Mutating a minibinder against an HTH iclR-type domain

The target is an HTH iclR-type domain-containing protein from Comamonadaceae.

Target sequence: MSAGNYTNPAQQRLLRMVDLLAGHELHGLAPGEMAKALAIGPSSVTRDLDNLRTAGWAEQTPQGGRWRLAPHVIELSRRYAAGLHADRQVRADIERRYGAL

Starting binder sequence: SVDTSGMTRPEKIKRLVLTFAEALMYKQQAAQAREDGDPAAEELERKVEEAEDDFLDAWEALQ

Predicted starting complex, target first:
């Protein structure tokens, strides 16, 4: 299966939109800016933003018309960090019981 | 070492998201390489560890 590529273009595009929105929490990005940056049409931006908003990943700024990441990204990062720390704790416990491996 | 003393909170969040995405990307690639028996799996697993370390640094800087 040389084409064992399980990537989905629409899913990859949503992830790129998350990357693009990161760092714009104060002012947000306008849909036109996102369309240009991702080289996609306005209807695709609207659909992707609606999906991100529905999933809780993005929100409009209070002024409206511009978009930013919702706080969900921080909560998700907290959970990811906790999991990584838990894994490291298991490794440290093994090292204490058996010595460095 | 990364100097975060001058970074704004939005810049720290950007770094956090980018390192998170990198870690997930390498995890997916490493898992596929391992399933395929590709010897690249080992190097990809090393890249996962590096990206996870970078993510944790970004997370700590945000705290």
């Amino acid at each position: 299966m040389s084409a064992g590529n399980y990537t989905n273009p629409a899913q990859q595009r949503l992830l790129r939109m998350v990357d693009l929105l990161a760092g714009h929490e104060l002012h947000g990005l306008a849909p036109g800016e996102m369309a240009k940056a991702l080289a996609i049409g306005p209807s695709s931006v609207t659909r992707d933003l609606d999906n991100l908003r529905t999933a809780g990943w993005a929100e409009q700024t209070p002024q409206g018309g511009r978009w930013r990441l919702a706080p969900h990204v921080i909560e998700l990062s907290r959970r990811y960090a906790a999991g990584l720390h838990a894994d490291r704790q298991v490794r440290a416990d093994i090292e204490r019981r058996y010595g460095a491996l | 070492s990364v100097d975060t003393s001058g970074m704004t909170r939005p810049e720290k969040i950007k770094r956090l998201v980018l390192t998170f995405a990198e870690a997930l990307m390498y995890k997916q690639q490493a898992a596929q390489a391992r399933e395929d028996g590709d010897p690249a799996a080992e190097e990809l697993e090393r890249k996962v560890e590096e990206a996870e370390d970078d993510f944790l640094d970004a997370w700590e800087a945000l705290q």

Nothing was tested at the bench: all structures and effects on binding are a model's predictions.

What does P10K/L18I do to the starting binder? Its P10 rests against target G23, and its L18 against target D19. The pair scores about level with the start and is not kept. Both new residues keep the same partners. Elsewhere the binder gains contacts with target L15, W57 and L69 and loses others with E25 and I74, changes that may roughly cancel.

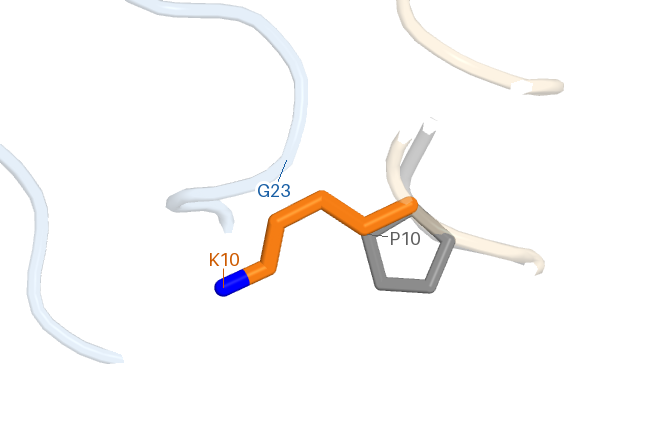
P10K near target G23, with the old binder laid onto the new pose; close-ups show old side chains in gray, new ones in orange and target residues in blue. Here and below, any dashes link polar atoms that lie close in one sampled model; the description keeps to bonds found in a majority of the models.

How does L16H/L18T/A21F/E52R fare? Binder L16, L18 and E52 lie against target S77, D19 and L84 respectively, while A21 grazes D19. The predicted effect is negative, and the model cannot place the binder reliably. Making two leucines polar could weaken packing, though the added bulk at 21 or the reversed charge at 52 could also be responsible.

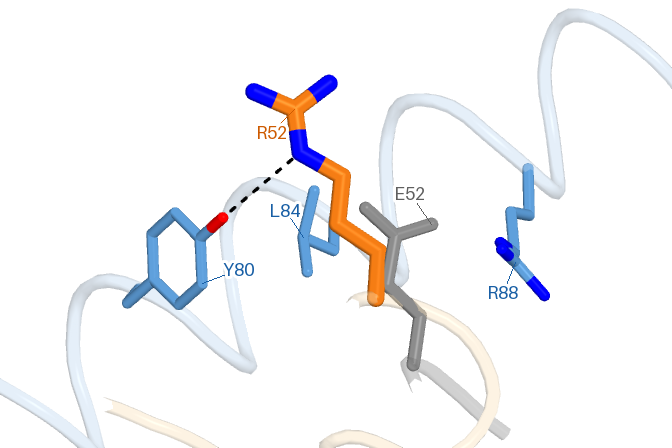
E52R with target Y80, L84 and R88.

What happens with F20K/E60K? Binder F20 sits against target L76 and Y80, and E60 only brushes target H85. This variant scores far below the start, with no dependable pose. The likelier cause is the loss of an aromatic ring from a hydrophobic patch, where lysine's charge would be costly to bury.

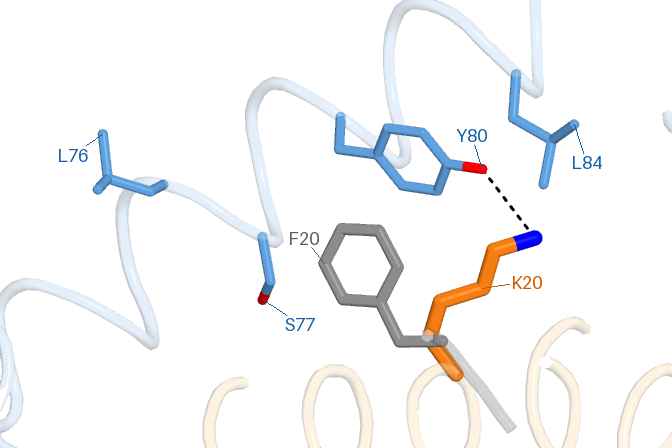
F20K with target L76, S77, Y80 and L84.

And K14N/L62M? Binder K14 hydrogen-bonds to the backbone of target D19 and leans on A22, while L62 hardly reaches target I74. The mutations are predicted to destabilize the complex greatly, and the binder's position becomes uncertain. Asparagine may be too short to reach where lysine did.

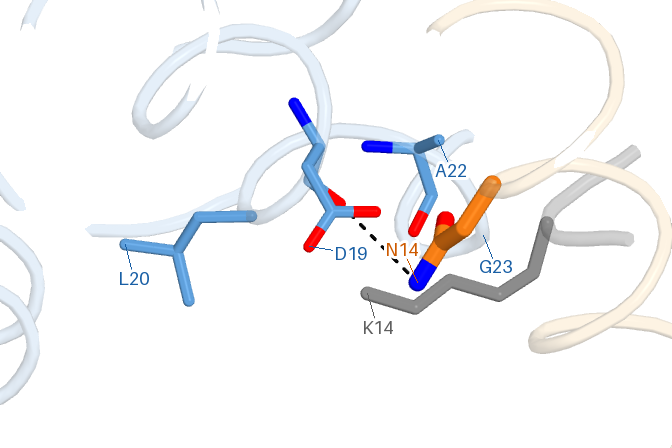
K14N with target D19, L20, A22 and G23.

What about two alanines, P10A/K14A? They replace the binder proline beside target G23 and the lysine that meets target D19 and A22. The variant comes out far behind in the prediction, again without a trustworthy pose. Alanine has no side-chain donor for the bond to D19, and a second setback involving position 14 suggests that the lysine matters.

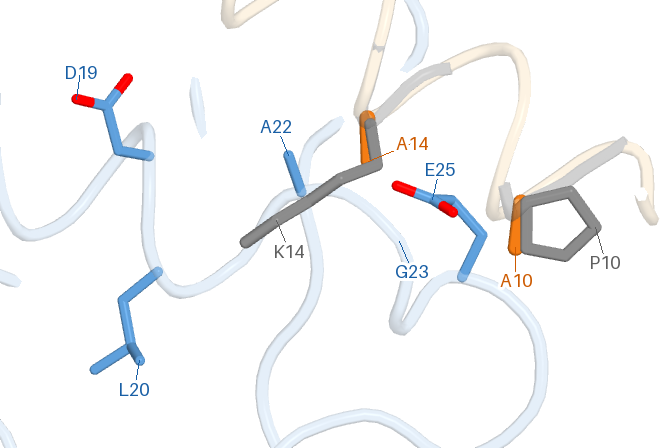
K14A and P10A near target D19, A22, G23 and E25, with the variant laid onto the earlier design's pose.

Where does K14L/L16Q/Q32T/F55Y lead? Binder K14 contacts target D19 and A22, L16 touches S77, Q32 touches Y6, and F55 spreads across S77, Y80, A81 and L84. The predicted effect is strongly negative, and no clear binding arrangement emerges. Leucine lacks lysine's charged tip, which may be part of the reason, but any of the four mutations could contribute.

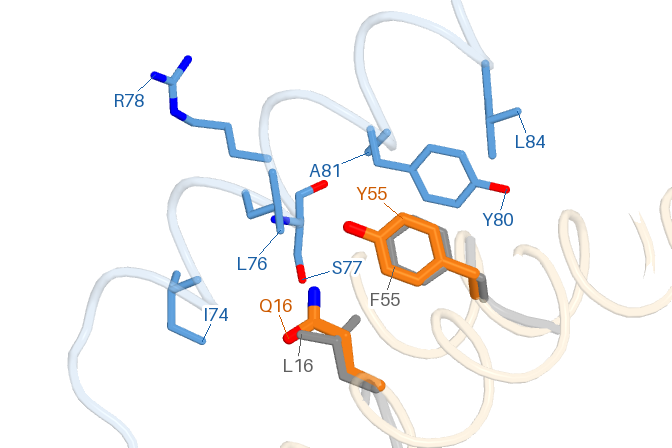
F55Y and L16Q near target S77, R78, Y80, A81 and L84, with the variant laid onto the earlier design's pose.

What comes of P10K/F55V? Binder P10 adjoins target G23, and the F55 ring covers target S77, Y80, A81 and L84. The pair is predicted to stabilize the complex and becomes the best design so far. K10 stays on G23, V55 keeps all the ring's partners except S77, and the binder shifts. Its K14 now packs against target D19 and its L16 reaches R78, although its R9 also nears that like-charged arginine. P10K brought no gain alongside L18I, so a plausible reading is that the smaller valine lets the binder settle differently against the target helix.

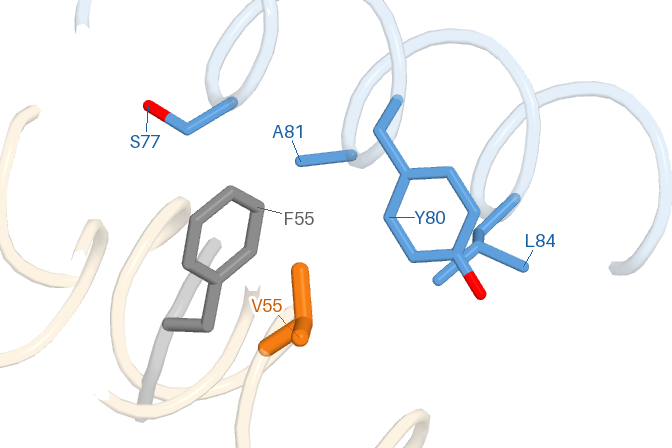
F55V with target S77, Y80, A81 and L84.

How does this new design respond to L44R/E52D? In its pose, binder L44 touches target A3 and Y6, while E52 hydrogen-bonds to target Y80 and lies against Y80 and L84. The variant scores below the best design so far. D52 keeps the glutamate's contacts, but R44 holds only Y6. Binder Q28 and Q29 lose their hydrogen bonds to target Q11, and A40 leaves Y6. A looser hold near the target's N-terminus may outweigh the new links from binder K27 to target Y80 and binder E49 to target R88.

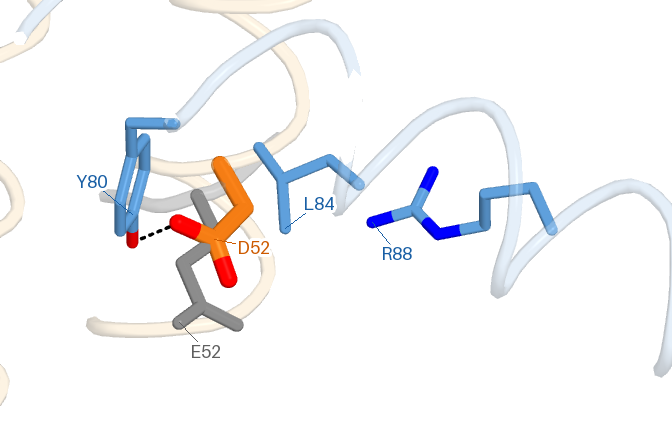
E52D with target Y80, L84 and R88.

What is the effect of R9K/A21S/A33L/A40Y? Binder R9 is close to the positive target R78, A21 rests on target W57, and A33 and A40 both meet target Y6. The set is predicted to destabilize the complex severely, leaving its geometry unresolved. Larger residues may crowd Y6, and serine is a more polar neighbour for W57, but these effects cannot be separated.

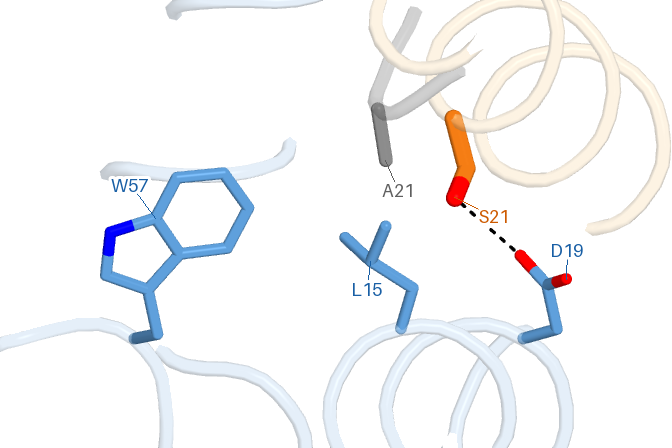
A21S with target L15, D19 and W57.

How does K14R/L16F compare? Binder K14 lies along target D19 and A22, and L16 along target S77 and R78. In the prediction, the pair falls far behind the best design so far. Yet R14 adds a salt bridge and a backbone hydrogen bond with D19, and F16 extends to target A81. These local gains do not explain the result. The larger side chains may disturb the fit further away, where binder Q28 loses its bond to target Q11 and binder A40 parts from Y6.

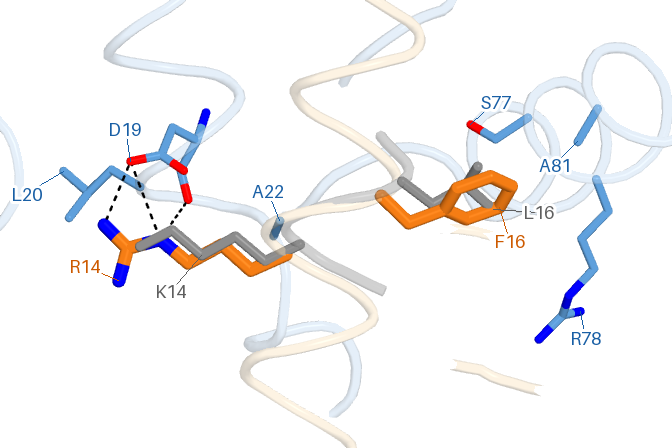
K14R and L16F with target D19, A22, S77, R78 and A81.

What does L44F/E49R change? Binder L44 contacts target A3 and Y6, and E49 sits at the edge of target R88's reach. The predicted effect is negative. F44 keeps both partners and R49 remains marginal, but binder Q28 and Q29 let go of target Q11, and A40 of Y6. The same losses accompanied L44R, suggesting that longer or bulkier residues at 44 unsettle this end. Arginine at 49 also puts a positive charge near R88.

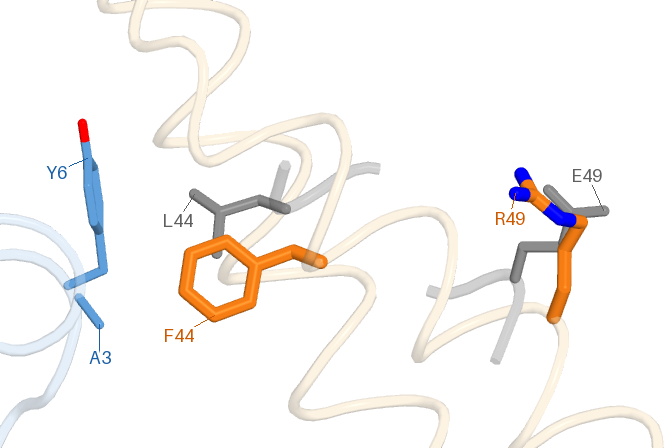
L44F and E49R, with target A3 and Y6 drawn.

What if the binder takes A33R/L56N? Its A33 meets target Y6, and its L56 nestles against target L84, H85 and R88. This version scores far below the best design so far and cannot be placed with confidence. Asparagine probably offers too little nonpolar surface at 56, and arginine may not fit beside Y6.

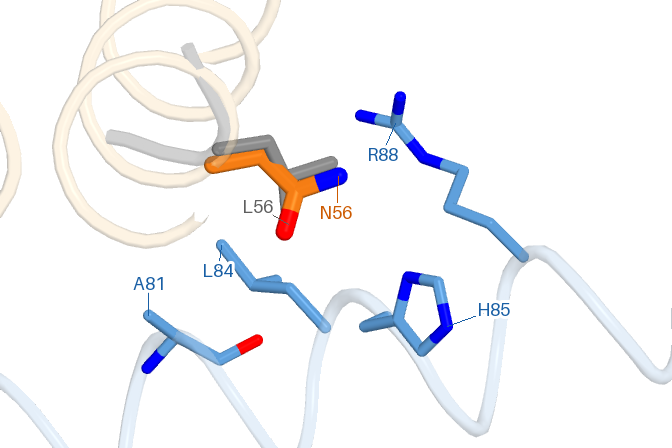
L56N near target A81, L84, H85 and R88, with the variant laid onto the earlier design's pose.

How does F20W/Q32F/A40T/E52V turn out? Binder F20 now touches target W57, L76, S77 and Y80. Binder Q32 and A40 flank target Y6, and E52 hydrogen-bonds to Y80 while touching L84. The predicted effect is heavily negative, with no reliable pose. Valine cannot make that side-chain hydrogen bond, and the other three mutations add bulk where space may be limited.

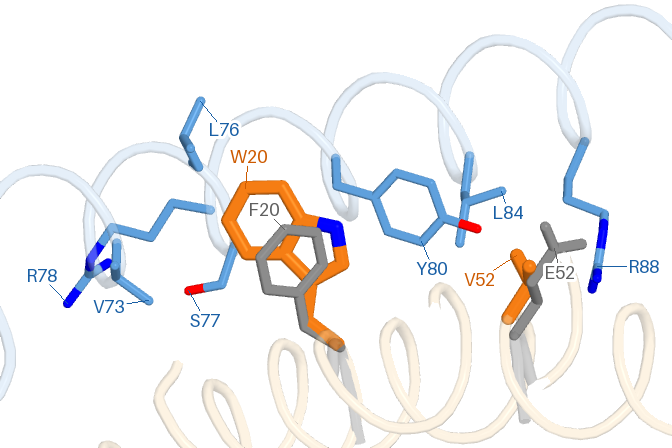
F20W and E52V near target L76, S77, Y80, L84 and R88, with the variant laid onto the earlier design's pose.

What follows from L16E/L56Y? Binder L16 rests on target S77 and R78, and L56 on target L84, H85 and R88. The pair is predicted to destabilize the complex substantially. E16 does form a salt bridge and a backbone hydrogen bond with R78, but Y56 loses L84. Binder K14 also moves from target D19 toward G23 and E25, and binder K10 leaves G23. The new charge pairs apparently fail to make up for the disturbed packing.

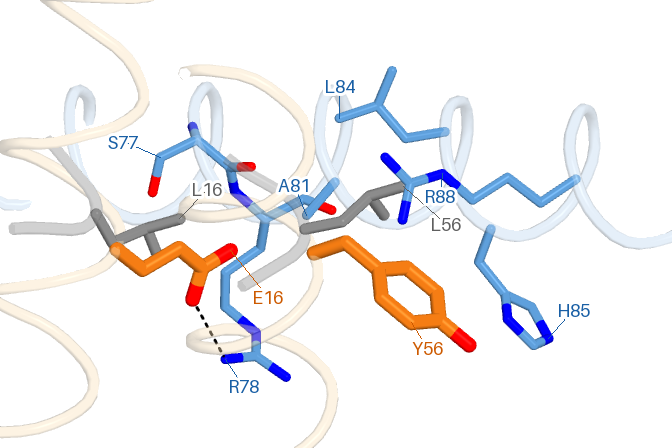
L56Y and L16E with target S77, R78, A81, L84, H85 and R88.

And I13T/E22V? Binder I13 lies against target I74, while E22 just skims target L15. The variant comes out ahead in the prediction, and both mutations are carried forward. T13 has only a faint contact with I74, V22 remains peripheral to L15, and binder A23 loses touch with target Y80. The contacts do not account for the gain, though removing a charge near the nonpolar L15 might help.

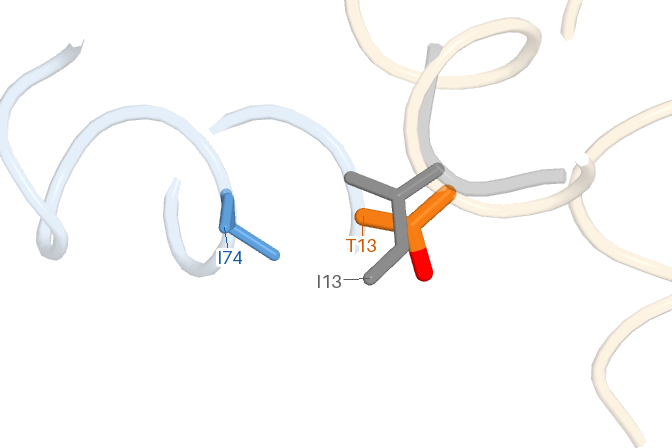
I13T with target I74.

What does L18I/V22I/A30L/E52H bring? Binder L18 contacts target D19, V22 grazes L15, A30 has no steady partner, and E52 hydrogen-bonds to Y80 and packs against Y80 and L84. The combination scores above the best design so far and takes its place. Each new residue keeps the old one's contact pattern. Binder K27 gains a hydrogen bond to target Y80 and binder E49 a salt bridge to R88, while V55 loses Y80. Histidine may suit this spot by combining a hydrogen bond with a ring for packing. No single mutation can be credited, and the two new links also appeared with L44R/E52D, which scored lower.

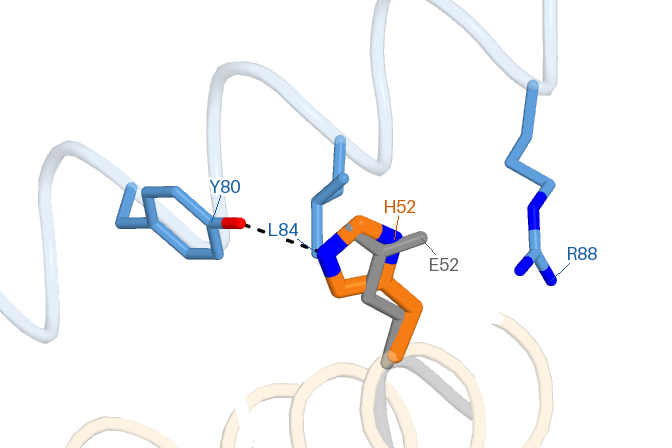
E52H with target Y80, L84 and R88.

What happens on restoring two starting residues with I18L/V55F? Binder I18 touches target D19, and V55 touches target A81 and L84. The variant lands far behind in the prediction. L18 keeps D19, while F55 reaches S77, Y80 and A81 but misses L84. Binder L16, V17 and W59 lose target R78, I74 and A82 respectively. Together with the earlier gain from P10K/F55V, this suggests that the ring is too large for the preferred fit.

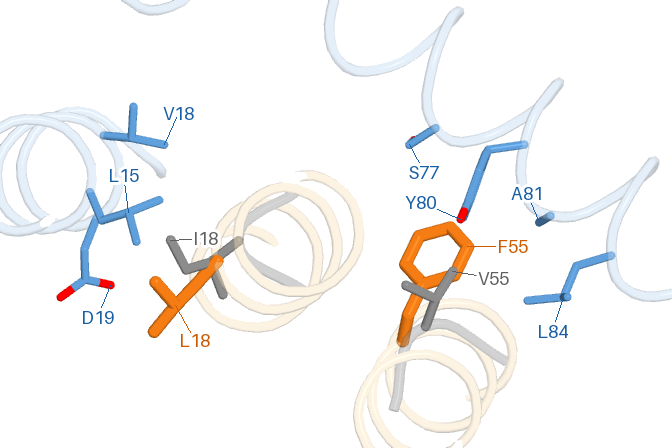
V55F and I18L with target L15, D19, S77, Y80, A81 and L84.

How does K27W/V55L do? Binder K27 hydrogen-bonds to target Y80, and V55 sits against target A81 and L84. The predicted effect is negative, so the pair is not kept. W27 finds no steady partner, and L55 trades L84 for Y80. The lost hydrogen bond may contribute, as may leucine's extra length, since every residue larger than valine tried at 55 in this shifted pose has lost L84.

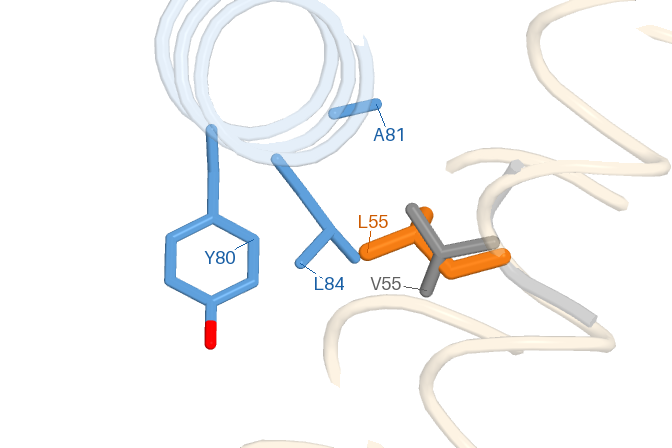
V55L with target Y80, A81 and L84.

The best design overall carries P10K/I13T/L18I/E22I/A30L/E52H/F55V. It scores far above the start, and its interface is predicted with confidence.

Final binder sequence: SVDTSGMTRKEKTKRLVITFAIALMYKQQLAQAREDGDPAAEELERKVEEAHDDVLDAWEALQ

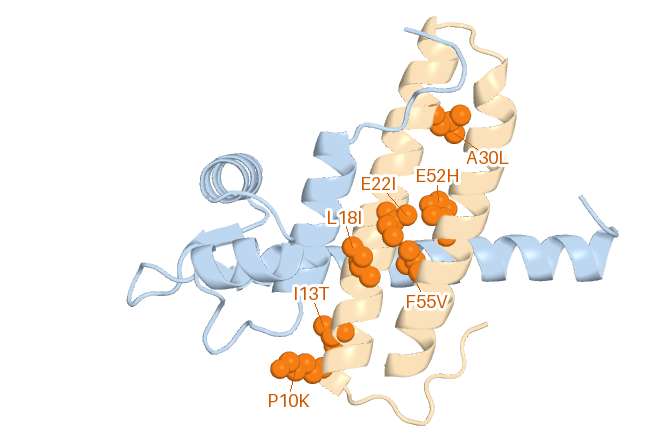
The final complex, with the target in pale blue, the binder in pale orange and the side chains that differ from the start as orange spheres.

So what does this target want from a binder? The predictions favor closely fitted hydrophobic side chains along the target helix running from V73 to R88. On the binder, that means phenylalanine at 20 against target W57, L76, S77 and Y80, leucine at 16 against S77 and R78, a compact valine at 55 against A81 and L84, and leucine at 56 against L84, H85 and R88. Binder V17 and W59 extend this surface, and A21 and L24 cover target W57.

Around that core, the models favor lysine at binder position 14 beside target D19 and A22, hydrogen-bonding residues such as K27 and H52 at target Y80, and the acidic E49 and D53 facing target R88. At the other end, binder A33, A40 and L44 surround target Y6, with hydrogen bonds from Q29, D36 and D38, and Q29 also holds target Q11.

The predictions argue against replacing binder K14, L16, F20 or L56, enlarging V55, crowding target Y6, or adding a salt bridge at the expense of the surrounding fit. Because every round changed several residues, these preferences are inferred from patterns across variants.